# Side-chain changes in a minibinder against a bacterial response regulator

The target is a response regulator transcription factor from Pseudomonadota, possibly a single domain of it.

Target sequence: MLRILLVEDEPDIAFVASVALEDAGYHVTLASDGKEGLEMALQDQPELVLTDFMMPRLTGLEMIARLRDAGFHNPVVLATSVPEVSLPPLRPHYDAYLAKPYSIAQLLCTVGAFHVPPDVRSP

Starting binder: SLRRELRRILARLEELLEYLEAAAAAGQGGSEEEERRRRRRRRRIKIFRRVAEAIRRYLEENQ

This is the structural model for those sequences.
């Protein structure tokens, strides 16, 4: 079961994404801000991080920069309402961009590009 | 405001229900893990329907 860290400060968005990802076969852990997200990613080493950009105190891009500096190299998806062309220059490497608002289908498609759920065999 | 927050929560629950109900209609798997996932999905559908109905009634009665 692939482990996803969801970093999201809006509880309703976090709830929907968690339920959808769990229903798709992922294990989801939640962080409500970038500091918590940074600590949990370094401690738990999730297979994927899905993070918002616009968070108080520590933005998603700043969190990604610190993760990469600390040797975390698993995929990171940046989910934000800020258009990708409007993101700050010299931004740290994220592996995919997910525009908010996103549908559950867009969420699952974007995450699924990095991970394939366990194969289900019909007897 | 509380009313605006409840409208947002209701919209989120309705989005989840649309997804979960579609997944329930399509899903046919035999593994033990898939069966556990289907049971959780059915339980969530029941709970989310009840919560969504409660929110809708509150919003209608207190408008």
């Amino acid at each position: 079961m692939l482990r996803i860290l969801l970093v999201e400060d809006e509880p309703d968005i976090a709830f929907v994404a968690s339920v959808a990802l769990e229903d798709a076969g992922y294990h989801v852990t939640l962080a409500s801000d970038g500091k918590e997200g940074l600590e949990m990613a370094l401690q738990d080493q999730p297979e994927l991080v899905l993070t918002d950009f616009m968070m108080p105190r520590l933005t998603g891009l700043e969190m990604i920069a610190r993760l990469r500096d600390a040797g975390f190299h698993n995929p990171v998806v940046l989910a934000t309402s800020v258009p990708e062309v409007s993101l700050p220059p010299l931004r740290p490497h994220y592996d995919a961009y997910l525009a908010k608002p996103y549908s559950i289908a867009q969420l699952l498609c974007t995450v699924g590009a990095f991970h394939v759920p366990p194969d289900v065999r019909s007897p | 405001s509380l009313r605006r927050e409840l409208r947002r929560i209701l919209a989120r629950l309705e989005e989840l229900l649309e997804y979960l109900e579609a997944a329930a209609a399509a899903g046919q798997g035999g593994s033990e893990e898939e069966e556990r996932r289907r049971r959780r999905r059915r339980r969530r559908i029941k709970i989310f329907r009840r919560v969504a109905e409660a929110i809708r009634r509150y919003l209608e009665e207190n408008q």

All structures and outcomes here are a model's predictions, and none was measured at the bench.

1. Under L13V and L20I, predicted binding was severely impaired. Both leucines sat on the binder's first helix, L13 grazing target F15 and L20 resting against target D23, and the new design could not be placed reliably. Valine and isoleucine branch close to the backbone and suit a helix less well, but either change could have been responsible. The starting design remained the current lead.

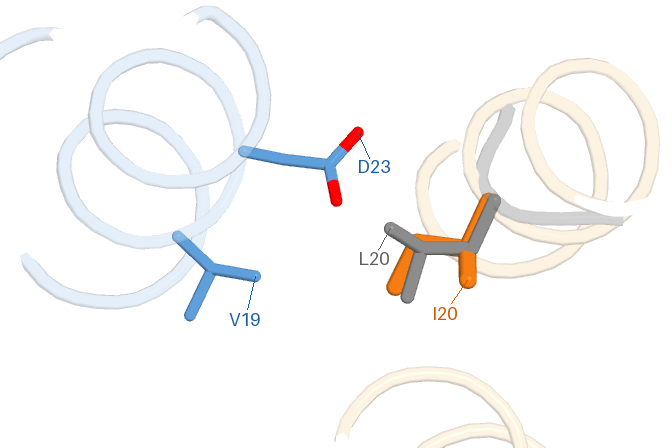
Binder change L20I near target V19 and D23, with the old side chain gray, the new one orange and target residues blue. Only one of the repeated predictions is pictured each time, with dashes for its possible hydrogen bonds; the text goes by what most predictions agree on, which may be fewer bonds.

2. R8M and L16D rendered the binder far less sticky in the model. On the first helix, R8 had formed a salt bridge with target D12, and L16 had nestled among target F15, V16, V19 and I104. No dependable binding mode remained. Burying a carboxylate in that greasy patch would be costly, although the loss of the arginine may also have contributed.

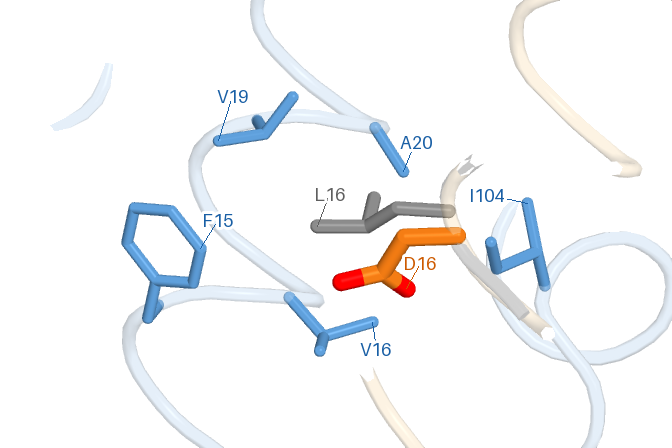
Binder change L16D, laid onto the earlier design's pose, with target F15, V16, V19, A20 and I104.

3. Following L20F and F48I, computed binding was greatly reduced. Binder L20 had touched target D23, while F48, on the second helix, had covered target F15 and V19. The model found no convincing complex. A ring at 20 may have been too bulky, or isoleucine at 48 too short to cover the hydrophobic surface.

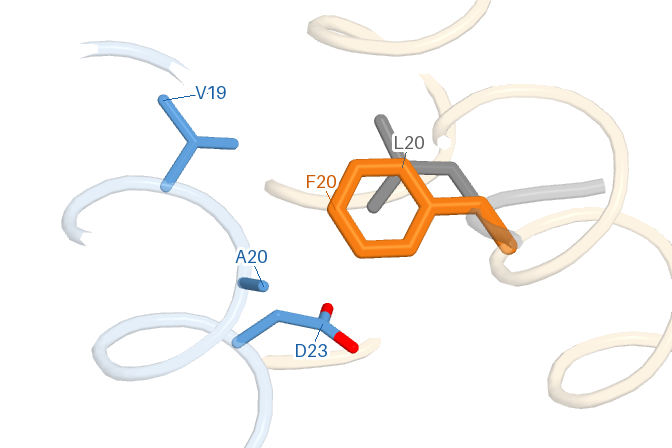
Binder change L20F beside target V19, A20 and D23.

4. Edited by R8K and L13V, the binder was expected to bind less strongly. Lysine kept the positive charge but did not maintain the arginine's salt bridge to target D12, and valine lost the leucine's marginal contact with target F15. This design alone could not say which loss mattered.

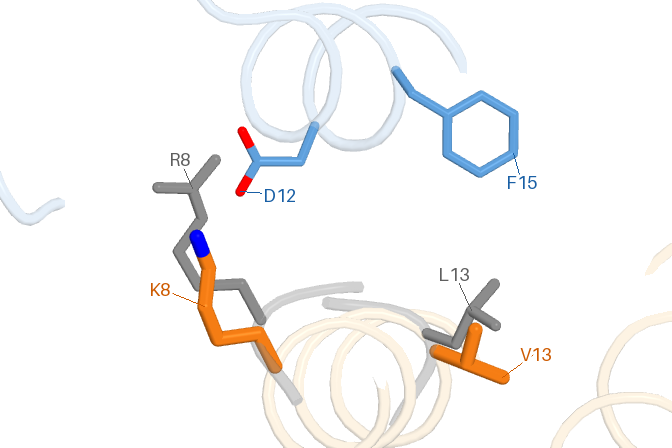
Binder changes R8K and L13V with target D12 and F15.

5. With K46A, the modelled grip on the target was about the same. Neither lysine nor alanine at this second-helix position made lasting contact with the target, and alanine is comfortable in a helix, so presumably little was at stake. The change was not carried forward.

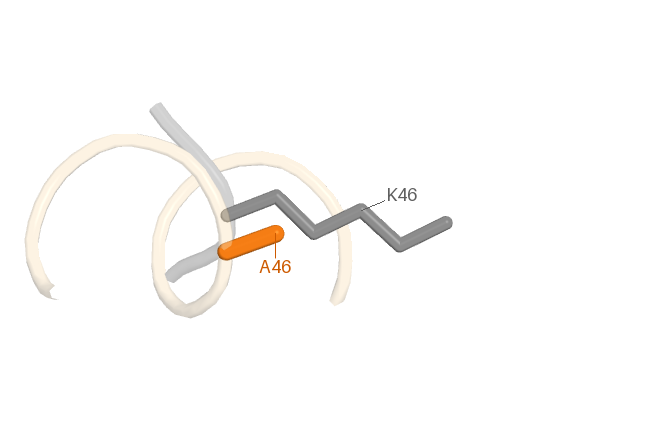
Binder change K46A, with no target residue close enough to be drawn.

6. Predicted binding under L16Y was badly impaired. Leucine had fitted against target F15, V16, V19 and I104, whereas tyrosine left the binder without a credible placement. As a lone change, this pointed directly at binder position 16, where the site probably could not accommodate a large, rigid ring with a polar tip.

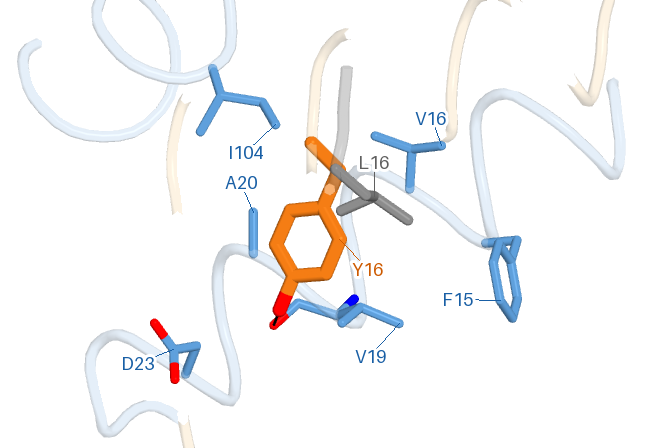
Binder change L16Y among target F15, V16, V19, A20, D23 and I104.

7. L20V and R41G made the binder much less sticky in the prediction. Both original residues had met target D23, L20 by close contact and R41 by a salt bridge from the second helix. Afterwards the pose was uncertain. Glycine removed the charge and tends to loosen a helix, while valine shortened the leucine's reach, and their effects could not be separated.

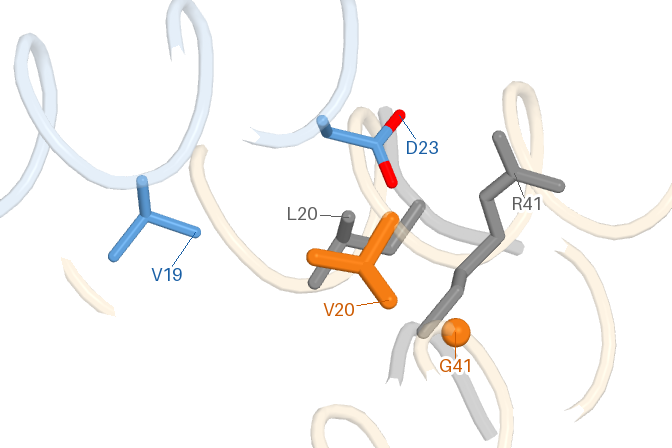
Binder changes R41G and L20V, laid onto the earlier design's pose, near target V19 and D23.

8. Following R8K alone, computed binding was essentially unaltered. The salt bridge with target D12 faded to a glancing contact, so it seemed dispensable here. That suggested the loss in design 4 came from L13V, alone or in combination with the lysine, despite how little L13 touched the target. The current lead kept its arginine.

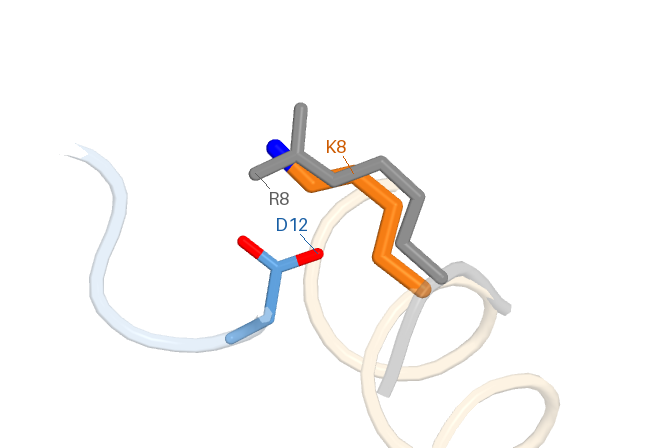
Binder change R8K beside target D12.

9. Carrying E15S, the binder was predicted to bind less strongly. The glutamate, on the first helix, had lain against target I104, which the short serine scarcely reached. Binder R12 shifted too, leaving target V16 while gaining a contact with target I13 and a salt bridge to target E10. Those gains apparently did not compensate.

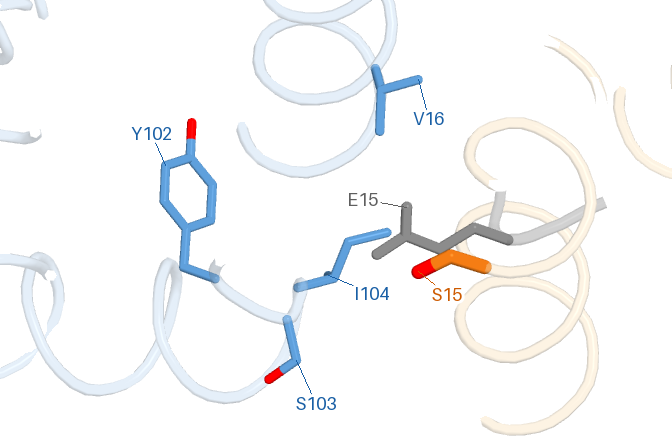
Binder change E15S with target V16, Y102, S103 and I104.

10. With E15T, the binder gripped the target worse in the model. Threonine still lay against target I104, so the contacts did not explain the drop. Taken with the serine, it suggested that glutamate's particular reach and chemistry, or its greater preference for a helix, mattered more than simply touching I104.

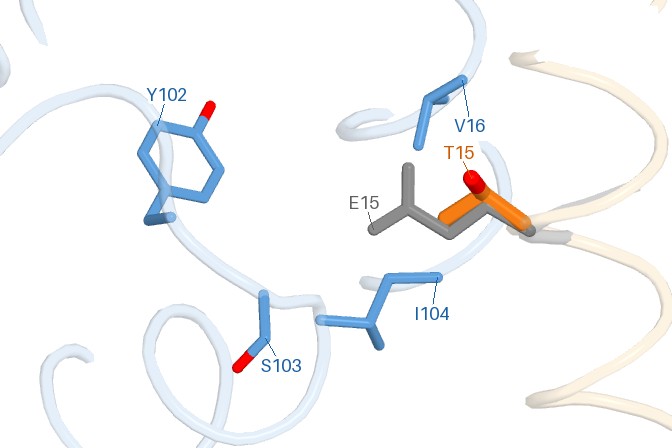
Binder change E15T with target V16, Y102, S103 and I104.

11. Under L16M, predicted binding was heavily impaired. Methionine retained the contacts with target F15, V16 and V19 but lost the one with target I104. Since even this mild, hydrophobic replacement fared so poorly, the site seemed to need leucine's forked shape, which spanned the gap between two target helices.

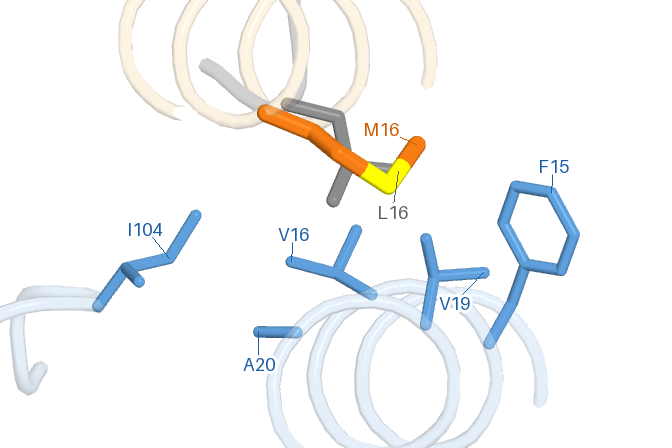
Binder change L16M among target F15, V16, V19, A20 and I104.

12. R12L and A23R, both on the first helix, rendered the binder stickier in the model. Leucine gave up the arginine's salt bridge to target D12 but stayed against D12 and target V16, the latter a natural partner for a nonpolar side chain. Where alanine had only brushed target D23, R23 hydrogen-bonded to its backbone and formed salt bridges with both D23 and target D119. Binder E5 came unfavorably close to the like-charged target D12. Neither change could be credited alone, and the pair became the current lead.

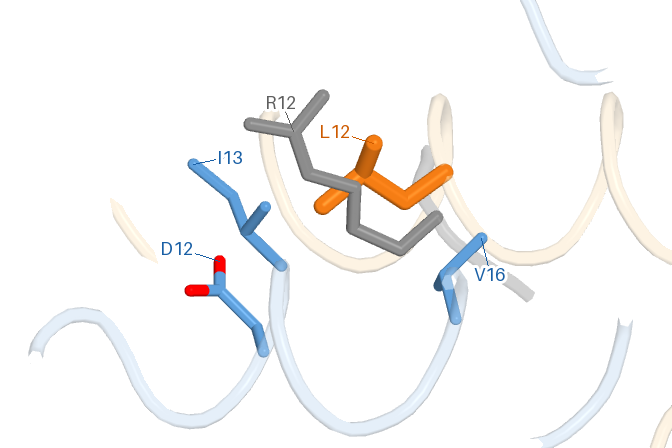
Binder change R12L with target D12, I13 and V16.

13. Following L16Y and R23N, computed binding fell steeply. In the current lead, L16 contacted target V16, V19 and I104, and R23 paired with target D23 and D119. The new design had no trustworthy pose. Neutral asparagine could not form those salt bridges, but L16Y had been damaging by itself, so this said little about position 23.

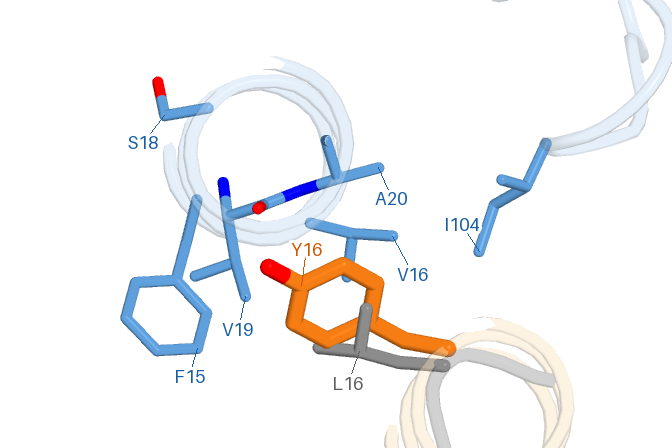
Binder change L16Y, laid onto the earlier design's pose, with target F15, V16, S18, V19, A20 and I104.

14. Edited by I9T, the binder was expected to bind more strongly. The first-helix isoleucine had hardly reached target D12, whereas threonine hydrogen-bonded to it, a hydroxyl being a better companion for a carboxylate than a hydrocarbon. Further along, binder L12 gained contact with target I13, E15 with target S103, and L16 with target A20, suggesting that the helix had settled more snugly. This design became the current lead.

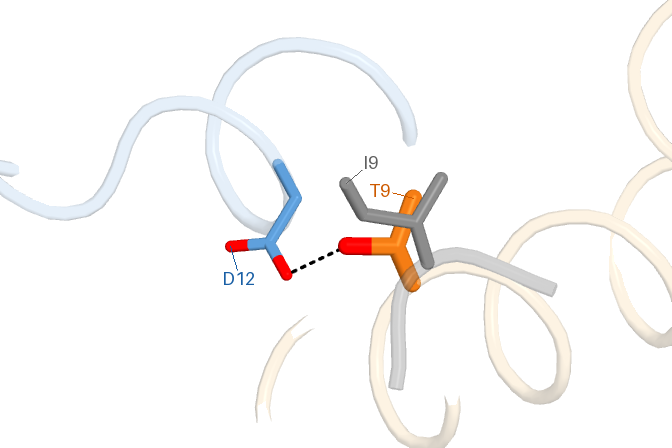
Binder change I9T beside target D12.

15. With R44Y, the predicted grip was worse. From the second helix, arginine had done two jobs, laying its aliphatic stem against target V19 and pairing its charged tip with target E22. Tyrosine kept the V19 contact but lost the salt bridge, the likely reason for the decline.

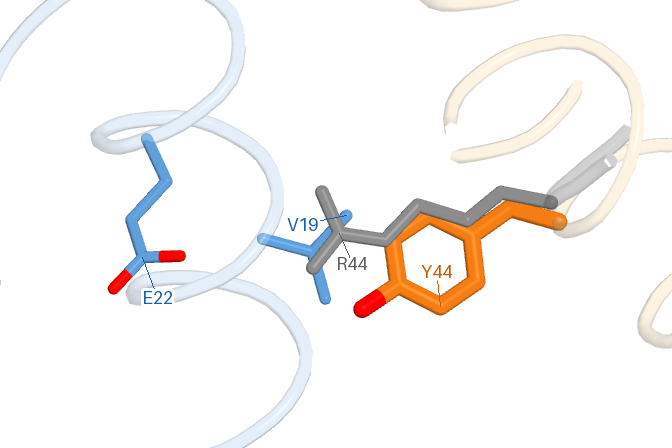
Binder change R44Y with target V19 and E22.

16. Modelled binding under L13F and R44Y was sharply impaired. Y44 again touched target V19 without pairing with target E22. F13 reached target V16, where L13 had made no persistent contact, but binder R8 lost its salt bridge to target D12, L16 lost target A20, and F48 lost target V19. As this was a larger drop than with R44Y alone, the added ring may have pushed the interface out of register.

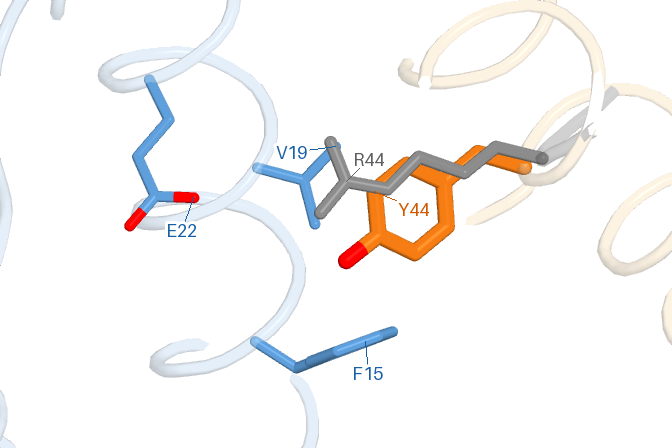
Binder change R44Y, from the design also carrying L13F, with target F15, V19 and E22.

17. R44Y and V51A left the binder far less sticky in the prediction. The salt bridge to target E22 was gone, and neither valine nor alanine at second-helix position 51 engaged the target. Even so, binder R8, L12 and L16 lost their hold on target D12, I13 and A20, respectively. The extra damage beyond R44Y suggested that V51 helped support the binder's own helices.

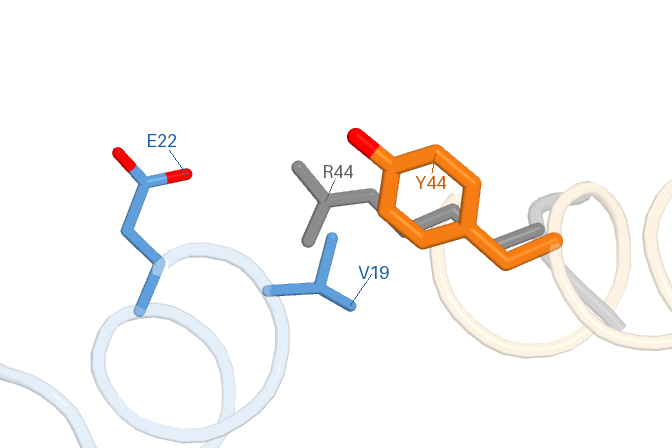
Binder change R44Y, from the design also carrying V51A, with target V19 and E22.

18. Following E15R, computed binding was reduced. In the current lead, glutamate lay against target S103 and I104 and hydrogen-bonded to the I104 backbone. Arginine bonded to the backbone of target Y102 instead, and binder R23 lost its hydrogen bond to the backbone of target D23. A carboxylate is well suited to an exposed amide at the start of a helix, as at I104, which may explain why serine, threonine and arginine all fell short.

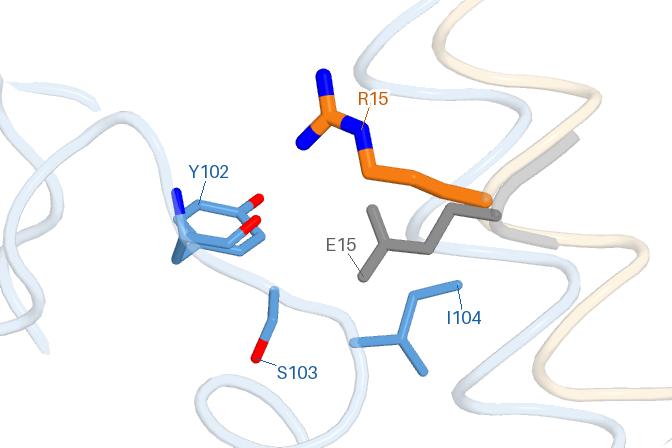
Binder change E15R with target Y102, S103 and I104.

19. Carrying L16Y and R37K, the binder was predicted to bind far less strongly. L16 had contacted target V16, V19, A20 and I104, and R37, on the second helix, had rested against target D23 and G25. The model could not settle on a complex. The tyrosine was probably sufficient cause, leaving the effect of the lysine unknown.

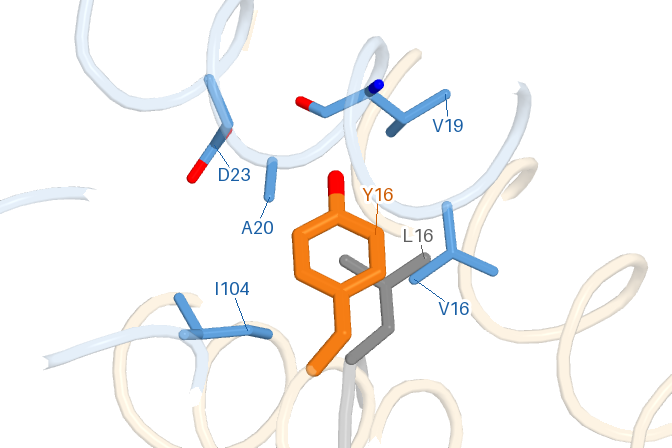
Binder change L16Y among target V16, V19, A20, D23 and I104.

The best overall was design 14, which carried I9T, R12L and A23R. It had a confidently modelled interface and better predicted binding than the starting design.

Final binder: SLRRELRRTLALLEELLEYLEARAAAGQGGSEEEERRRRRRRRRIKIFRRVAEAIRRYLEENQ

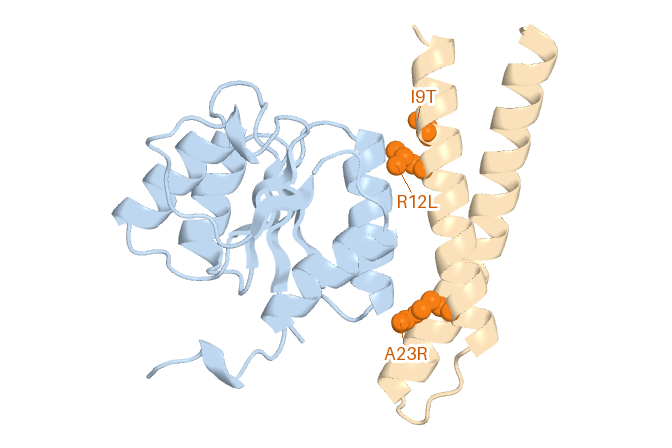
The whole final complex, with the target pale blue, the binder pale orange and the side chains that differ from the start as orange spheres.

The predictions favored a closely fitted hydrophobic center on the target's F15, V16, V19, A20 and I104. Leucine at binder position 16 was the clearest requirement, with methionine and tyrosine each very costly alone. Around it, binder F48 covered target F15 and V19, Y19 lay against target I104 and L108 while hydrogen-bonding to target D23, and L20 also touched D23. Y19 was never varied, and L20 and F48 changed only in pairs, so their individual importance was less certain.

Along the target's acidic rim, the predictions favored hydrogen-bond donors and positive charges: binder T9 for target D12, R44 for target E22, and R23 and R41 for target D23, with R37 alongside. Binder R8 paired with target E10 and D12 in the final model, although lysine had been tolerated there earlier. Leucine at binder position 12, against target D12 and I13, came in together with R23. At position 15, glutamate was preferred, meeting the backbone of target I104.

The predictions argued against reshaping binder L16, shortening E15 or reversing its charge, and trading the charge of R44 for a ring. They also suggested leaving binder L13 and V51 alone, since side chains that scarcely meet the target may still hold the contacting ones in place.